Fitting an antibody to a Metabacillus DUF2187 protein

An aspartate sits near the start of a helix in the DUF2187 domain-containing protein from Metabacillus, a negative charge between a proline and a nearby valine. Our starting antibody Fv meets it with both chains, VH running along the helix and VL covering the neighboring loops. Every structure and effect on binding here is computed, not measured, and comes from a structure prediction model's assessment of the interface.

The target: MHKEQPHSVTTVDYKRIDDNKCFVEVKGYDAILGSEFKGVIKFLNGEPFGDIIHPLNSSLSPDCRVFVTTYLITKYNEGEYN

The starting antibody: VH: EVQLQESGPSLVKPSQTLSLTCSVTGDSITKNLWSWIRKFPGNKLEYMGYIFLNGSTYYHPSLKSRISITRDTSKNQYYLQLNSVTTEDTATYYCARWLTDYWGQGTSVTVSS VL: DIVLTQSPATLSVTPGDSVSLSCRASQSIKRGLHWYQQKSHESPRLLIKYASQLMSGIPSRFSGSGSGTDFTLSINSVETEDFGMYFCQQALQLPYTFGGGTKLEIK

Co-folded model of the target and the binder:
Amino acid sequence: MHKEQPHSVTTVDYKRIDDNKCFVEVKGYDAILGSEFKGVIKFLNGEPFGDIIHPLNSSLSPDCRVFVTTYLITKYNEGEYN
Amino acid sequence: EVQLQESGPSLVKPSQTLSLTCSVTGDSITKNLWSWIRKFPGNKLEYMGYIFLNGSTYYHPSLKSRISITRDTSKNQYYLQLNSVTTEDTATYYCARWLTDYWGQGTSVTVSS
Amino acid sequence: DIVLTQSPATLSVTPGDSVSLSCRASQSIKRGLHWYQQKSHESPRLLIKYASQLMSGIPSRFSGSGSGTDFTLSINSVETEDFGMYFCQQALQLPYTFGGGTKLEIK
Repeated sequence: MHKEQPHSVTTVDYKRIDDNKCFVEVKGYDAILGSEFKGVIKFLNGEPFGDIIHPLNSSLSPDCRVFVTTYLITKYNEGEYN
Repeated sequence: EVQLQESGPSLVKPSQTLSLTCSVTGDSITKNLWSWIRKFPGNKLEYMGYIFLNGSTYYHPSLKSRISITRDTSKNQYYLQLNSVTTEDTATYYCARWLTDYWGQGTSVTVSS
Repeated sequence: DIVLTQSPATLSVTPGDSVSLSCRASQSIKRGLHWYQQKSHESPRLLIKYASQLMSGIPSRFSGSGSGTDFTLSINSVETEDFGMYFCQQALQLPYTFGGGTKLEIK
């Protein structure tokens, strides 16, 4: 058991709809809250949207929300969701 | 290695605008979160705000009417603008990368007539 | 805003002593606490994140513990390079806030 683990996020699955739209499912751990999370993200024209990365309404700590958003954009730009 | 360096005036008159530049080397400002923090006399630290990799910003509520954080990605620089300063804005200003494993050296700014 | 109270304000020790620095939050911040060191004429350096996770390159004599409202930074066998200011910061919610600092000084 890892009592003191950092933020983590991994891609569970993704589905490309067309050149501008895809869905990505992630899971991870919020080190500040000390809890796991899951979420579905819609990429539209290269921008990610989803409850867990929502700037006002996310249940994640601000640090973790930024971490997850950074992960998603990086993976998208590296072509990992093609 | 990542380096951050603040630059700008050391003396600003009350009611003027304080403008500071953070120059970043060893990392791209389009890849992380970039912050401004200030340290008042007496060792009080205040997190002022950030600009995120996608250009979105956050500002401390007490500064929201006066603060602007912007960037120039071609120069790999980001900026602090603080309007209508008073002597209470006298502080050392730091730029920092997200969760601040890298800070600039700090620049001392005095607001005085 | 979440208020962080650090104690003591000043801690005078001889190299080789072991010390503990306290940070107390006005409400639960869960594990959202970070510790910084700032030596004279230097910028702050992140020592510990998420209450207890030691940053790469920080000596193992530093450790952090606590969750909720009460947090401790421990230094086993203080070295001369450790003297300076120590700040805690909460990262549970914006705006992030800092403690007032503890000055670790040579006796």

Numbering is sequential along each chain. Antibody residues are marked VH or VL, and all others belong to the target. Each candidate is made from, and compared with, the best design so far: the incumbent.

What does VL G32M do to a position where glycine only grazes target I32? It is expected to hurt badly, and no reliable pose emerges. A long side chain probably lacks room so near the target loop.

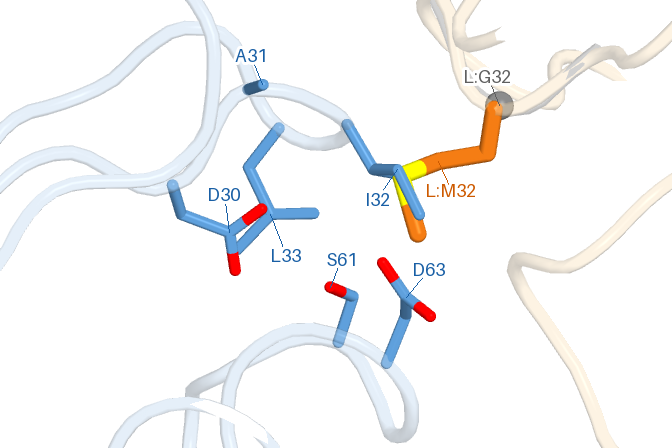
VL G32M laid onto the incumbent's pose, with the old residue gray, the new one orange and target residues, including I32, L33 and D63, blue. Each close-up shows one of several predicted models, with close polar atoms joined by dashes; the text goes by what most predictions agree on, which may be fewer bonds.

How do VH L99I and VL Y50L, A91M and L94F fare together? VH L99 rests on D63, while VL Y50 covers P6, H7, A31 and I32 and hydrogen-bonds to H7 and D63. VL A91 brushes I32 and P62, and VL L94 sits against P62. The set is expected to hurt severely. The model cannot place the antibody with confidence, so no single replacement can be blamed, though losing the well-connected tyrosine is a plausible cost.

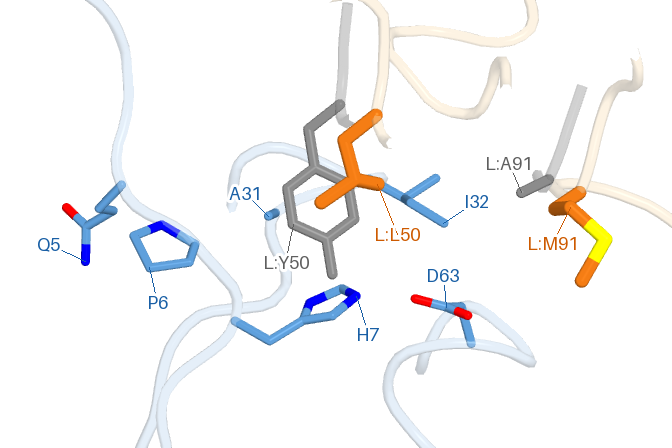
VL Y50L and A91M with target P6, H7, A31, I32 and D63.

What about VL Q53Y, where glutamine lies against P6? This is expected to help, and the candidate becomes the incumbent. Tyrosine keeps the same partner, and aromatic rings often stack well on proline. That may outweigh the loss of hydrogen bonds from VH W98 and VL Y50 to D63, and of VH W98's contact with V66.

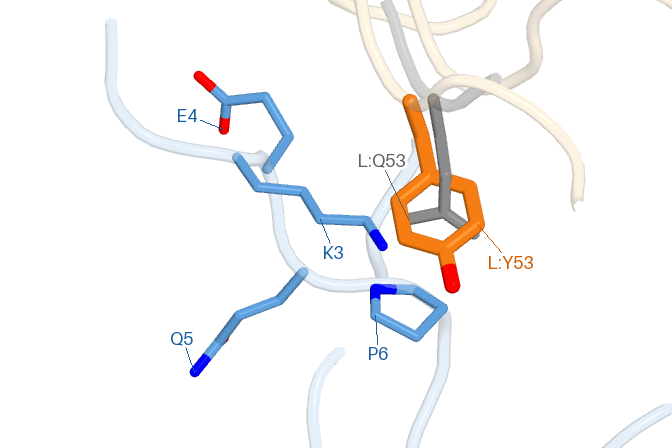
VL Q53Y beside target K3, E4, Q5 and P6.

Does VH L33I matter, given that the leucine leans on V66? It is expected to hurt, so leucine stays. Isoleucine still reaches V66 and VH W98 regains it, but VH F52 loses V66 and VH L99 loses D63. Branching closer to the backbone may unsettle the neighbors.

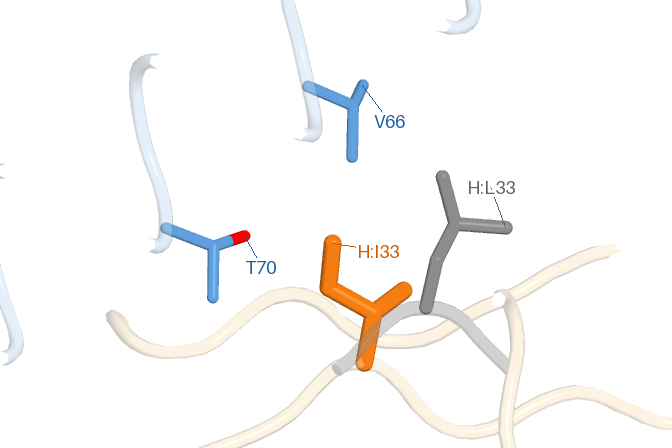
VH L33I with target V66 and T70.

What if VH L33I comes with VL L92S, L94Y and Y96G? VH L33 meets V66, VL L92 skims I32, L33, S61 and P62, and VL L94 and Y96 both press on P62. This combination is expected to hurt greatly and yields no dependable complex. Disrupted packing around P62 could be adding to the isoleucine's cost.

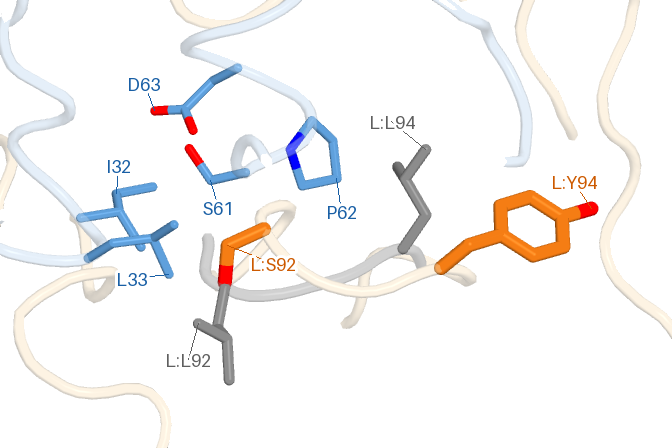
VL L92S and L94Y near target I32, L33, S61 and P62.

How does VH L53Y play out, where leucine touches T70? The expected effect is neutral, and the incumbent stands. Tyrosine lies against E47, T69 and I73, and both it and VH N54 form hydrogen bonds to E47. Such bonds may only repay the cost of taking polar groups out of water.

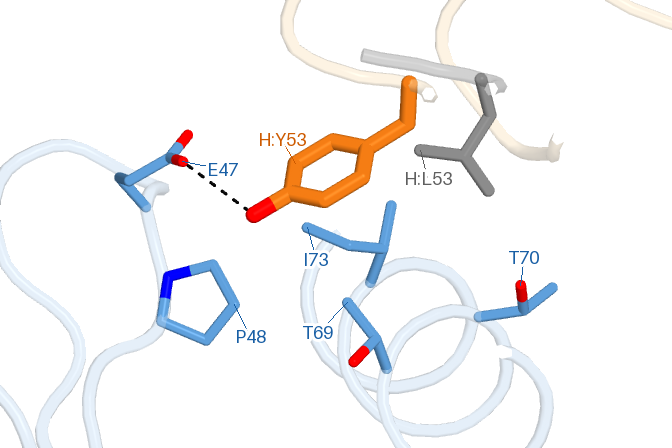
VH L53Y among target E47, P48, T69, T70 and I73.

And VH L53Y alongside VH K31R, VH L99G and VL L92F? Beforehand, VH L53 touches T70, VH K31 has no consistent partner, VH L99 rests on D63, and VL L92 skims I32, L33, S61 and P62. Together they are expected to help, and all are carried forward. VH Y53 and N54 engage as in the previous candidate, VL F92 settles on target L33, and VH W98 recovers its hydrogen bond to D63. Neither VH R31 nor VH G99 makes lasting contact. Since the tyrosine alone is neutral, the gain presumably needs at least one of its companions.

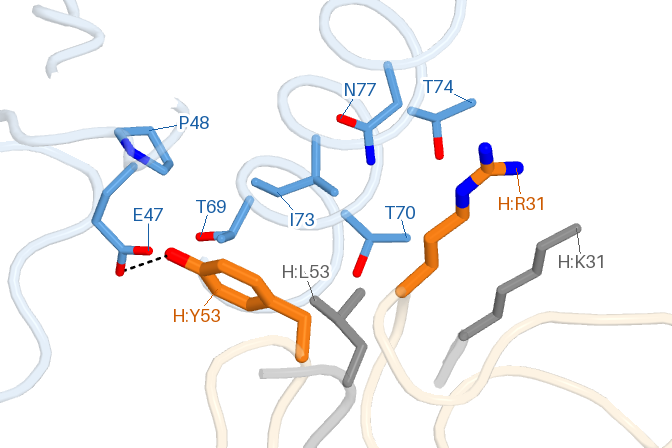
VH L53Y and K31R with target E47, T69, I73 and N77.

What follows from VH W34Y and W98Y? The first tryptophan has no regular contact with the target, and the second hydrogen-bonds to D63. The pair is expected to help and joins the incumbent. VH Y98 keeps that bond and also packs against D63, while VH Y34 stays out of contact. New hydrogen bonds link VH Y50 to R65 and VL Y96 to the D63 backbone, although VH Y53 loses its bond to E47. A smaller ring may fit better beside the aspartate, but an indirect contribution from VH Y34 is also possible.

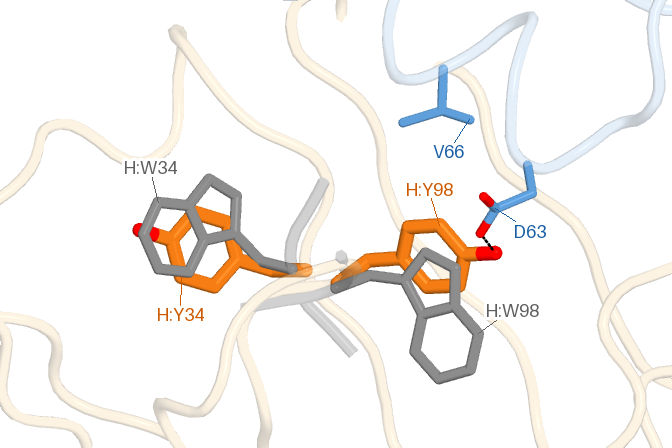
VH W98Y and W34Y with target D63 and V66.

What happens with VL G32T, at the glycine that still grazes I32? Threonine is expected to hurt a great deal, leaving no trustworthy pose. With methionine faring similarly, the position seems to need either glycine's tiny size or its backbone freedom.

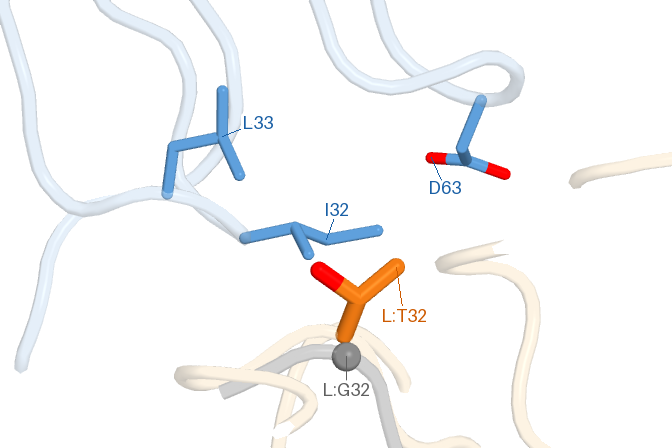
VL G32T laid onto the incumbent's pose near target I32, L33 and D63.

Does VH T100N make a difference, when the threonine has no stable target contact? It is expected to help, and it is kept. Asparagine has no such contact either, but VH F52 gains T70, and VH Y98 gains F67 and a hydrogen bond to the D63 backbone. The benefit is probably indirect, perhaps through the shape of the CDR-H3 loop.

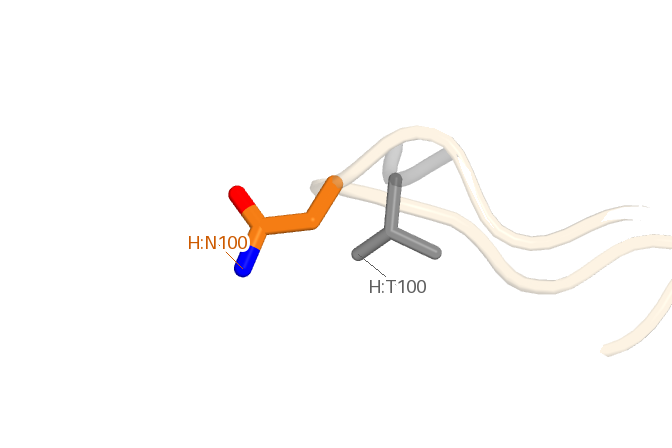
VH T100N, with no target residue close enough to draw.

How does the site respond to VH L33E, Y53R and Y98R with VL S52K? VH L33 meets V66, and VH Y53 covers E47, P48, T69 and I73. VH Y98 bonds to D63 and lies against D63, V66 and F67, while VL S52 brushes E4. The replacements are expected to hurt heavily, even though VH E33 forms a salt bridge with R65 and VH R53 forms one with E47. VH R98 retains only V66, and VH F52 trades V66 and T69 for P55 and L56. Exposed charge pairs apparently cannot make up for the lost helix packing and bonds to D63.

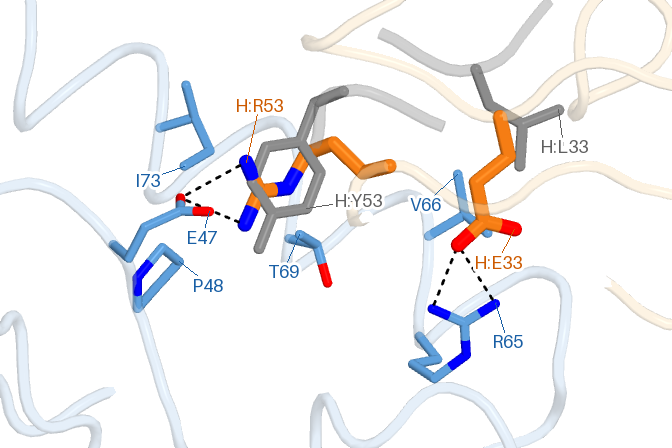
VH Y53R and L33E with target E47, R65, V66, T69 and I73.

What of VH N32K, where asparagine sits against T70? Lysine is expected to hurt, so it is dropped. It still touches T70, but VH F52 no longer does, suggesting that the longer chain disturbs the ring's fit.

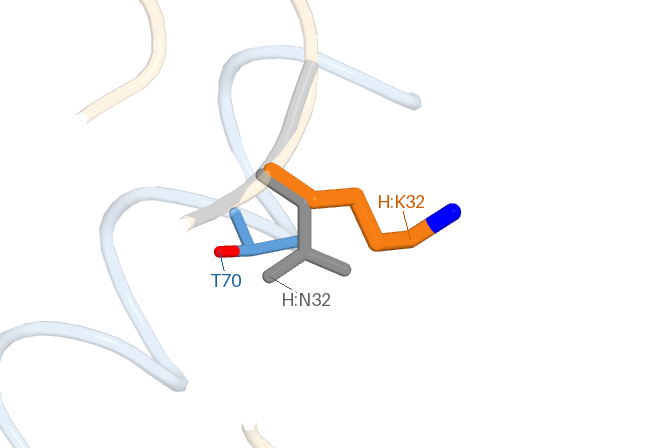
VH N32K beside target T70.

Where do VH F52W and Y98N lead when joined by VL K30F and Y50L? VH F52 spans V66, T69 and T70, and VH Y98 holds D63, V66 and F67. VL K30 lies along target L33, and VL Y50 covers P6, H7, A31 and I32. This candidate is expected to hurt sharply, with no convincing bound arrangement. Changing several well-seated rings at once is a likely cause, though their effects cannot be separated.

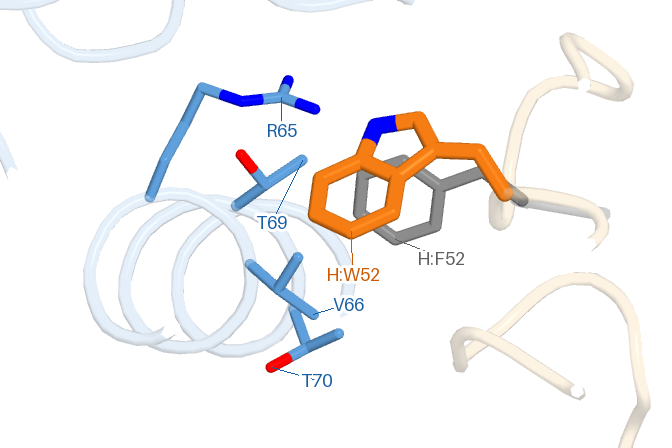
VH F52W laid onto the incumbent's pose near target R65, V66, T69 and T70.

What comes of VL K30R and Y53I, where the current residues touch target L33 and P6, respectively? Little change is expected, and neither is adopted. Arginine keeps target L33 and adds a hydrogen bond to its backbone, isoleucine shifts to E4 and Q5, and VL Y50 bonds to H7 and D63. These gains may simply balance the loss of the ring on P6.

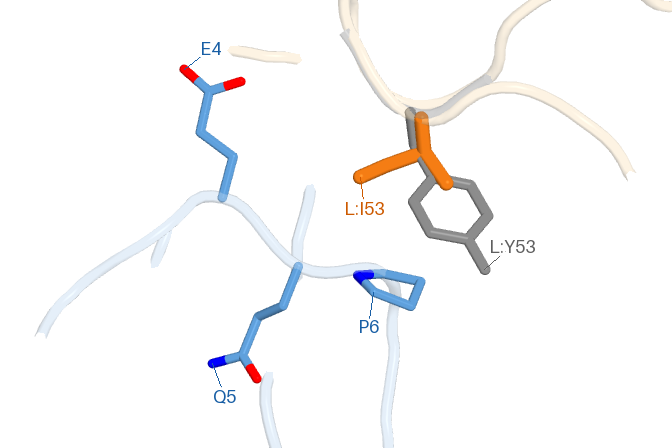
VL Y53I beside target E4, Q5 and P6.

What is the effect of VH L33A and Y98R with VL S52L and Y96L? VH L33 meets V66, VH Y98 holds D63, V66 and F67, VL S52 brushes E4, and VL Y96 presses on P62. The group is expected to hurt substantially, and the model settles on no clear pose. The antibody may be giving up too much packing around the start of the helix.

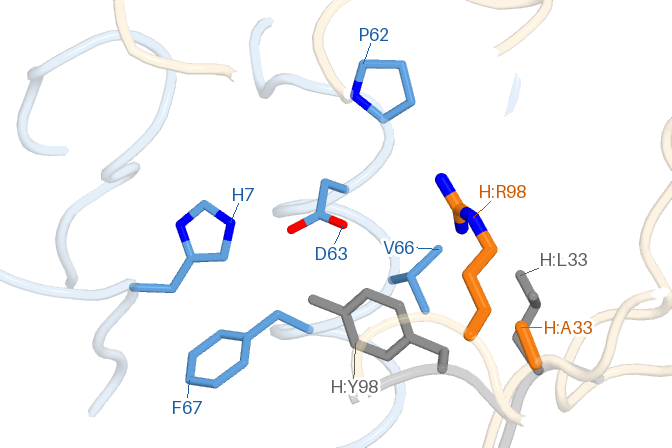
VH Y98R and L33A laid onto the incumbent's pose near target P62, D63, V66 and F67.

The best design overall is the incumbent established by VH T100N. It carries VH K31R, W34Y, L53Y, W98Y, L99G and T100N, plus VL Q53Y and L92F. It is predicted to bind far better than the start, and its interface is modelled with confidence.

Its sequence: VH: EVQLQESGPSLVKPSQTLSLTCSVTGDSITRNLYSWIRKFPGNKLEYMGYIFYNGSTYYHPSLKSRISITRDTSKNQYYLQLNSVTTEDTATYYCARYGNDYWGQGTSVTVSS VL: DIVLTQSPATLSVTPGDSVSLSCRASQSIKRGLHWYQQKSHESPRLLIKYASYLMSGIPSRFSGSGSGTDFTLSINSVETEDFGMYFCQQAFQLPYTFGGGTKLEIK

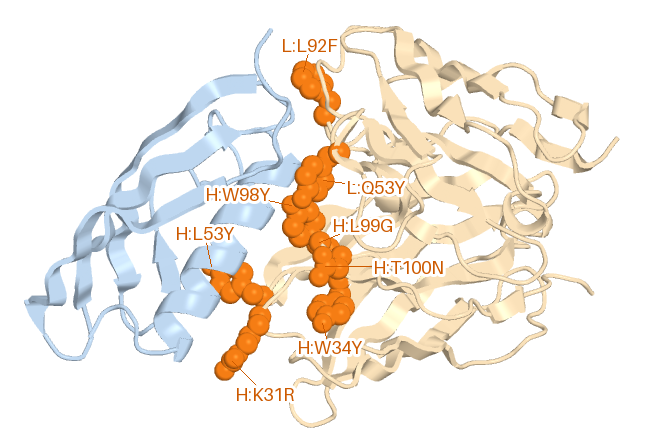
The whole final complex, with the target pale blue, the antibody pale orange and side chains that differ from the start as orange spheres.

For this target, the predictions favor aromatic and nonpolar packing along the helix, with hydrogen bonds at its charged residues. Tyrosine at VH 98 serves D63, V66 and F67, leucine at VH 33 meets V66, and phenylalanine at VH 52 spans V66, T69 and T70. VH Y53 and R31 extend the cover to I73, while VH Y50 and N54 offer polar groups to R65 and E47. Behind the interface, asparagine is preferred to threonine at VH 100.

On the VL side, the favored design puts tyrosines at VL 50 and 53 against P6, with VL F92 and R31 against I32, a long basic side chain at VL 30 along target L33, and VL L94 and Y96 around P62. Of all the adopted replacements, only VL Q53Y and VH T100N show a predicted benefit on their own.

The predictions argue against replacing glycine at VL 32, against isoleucine at VH 33 or lysine at VH 32, and against combinations that strip out the central tyrosines or exchange helix packing for charge, even when new salt bridges appear.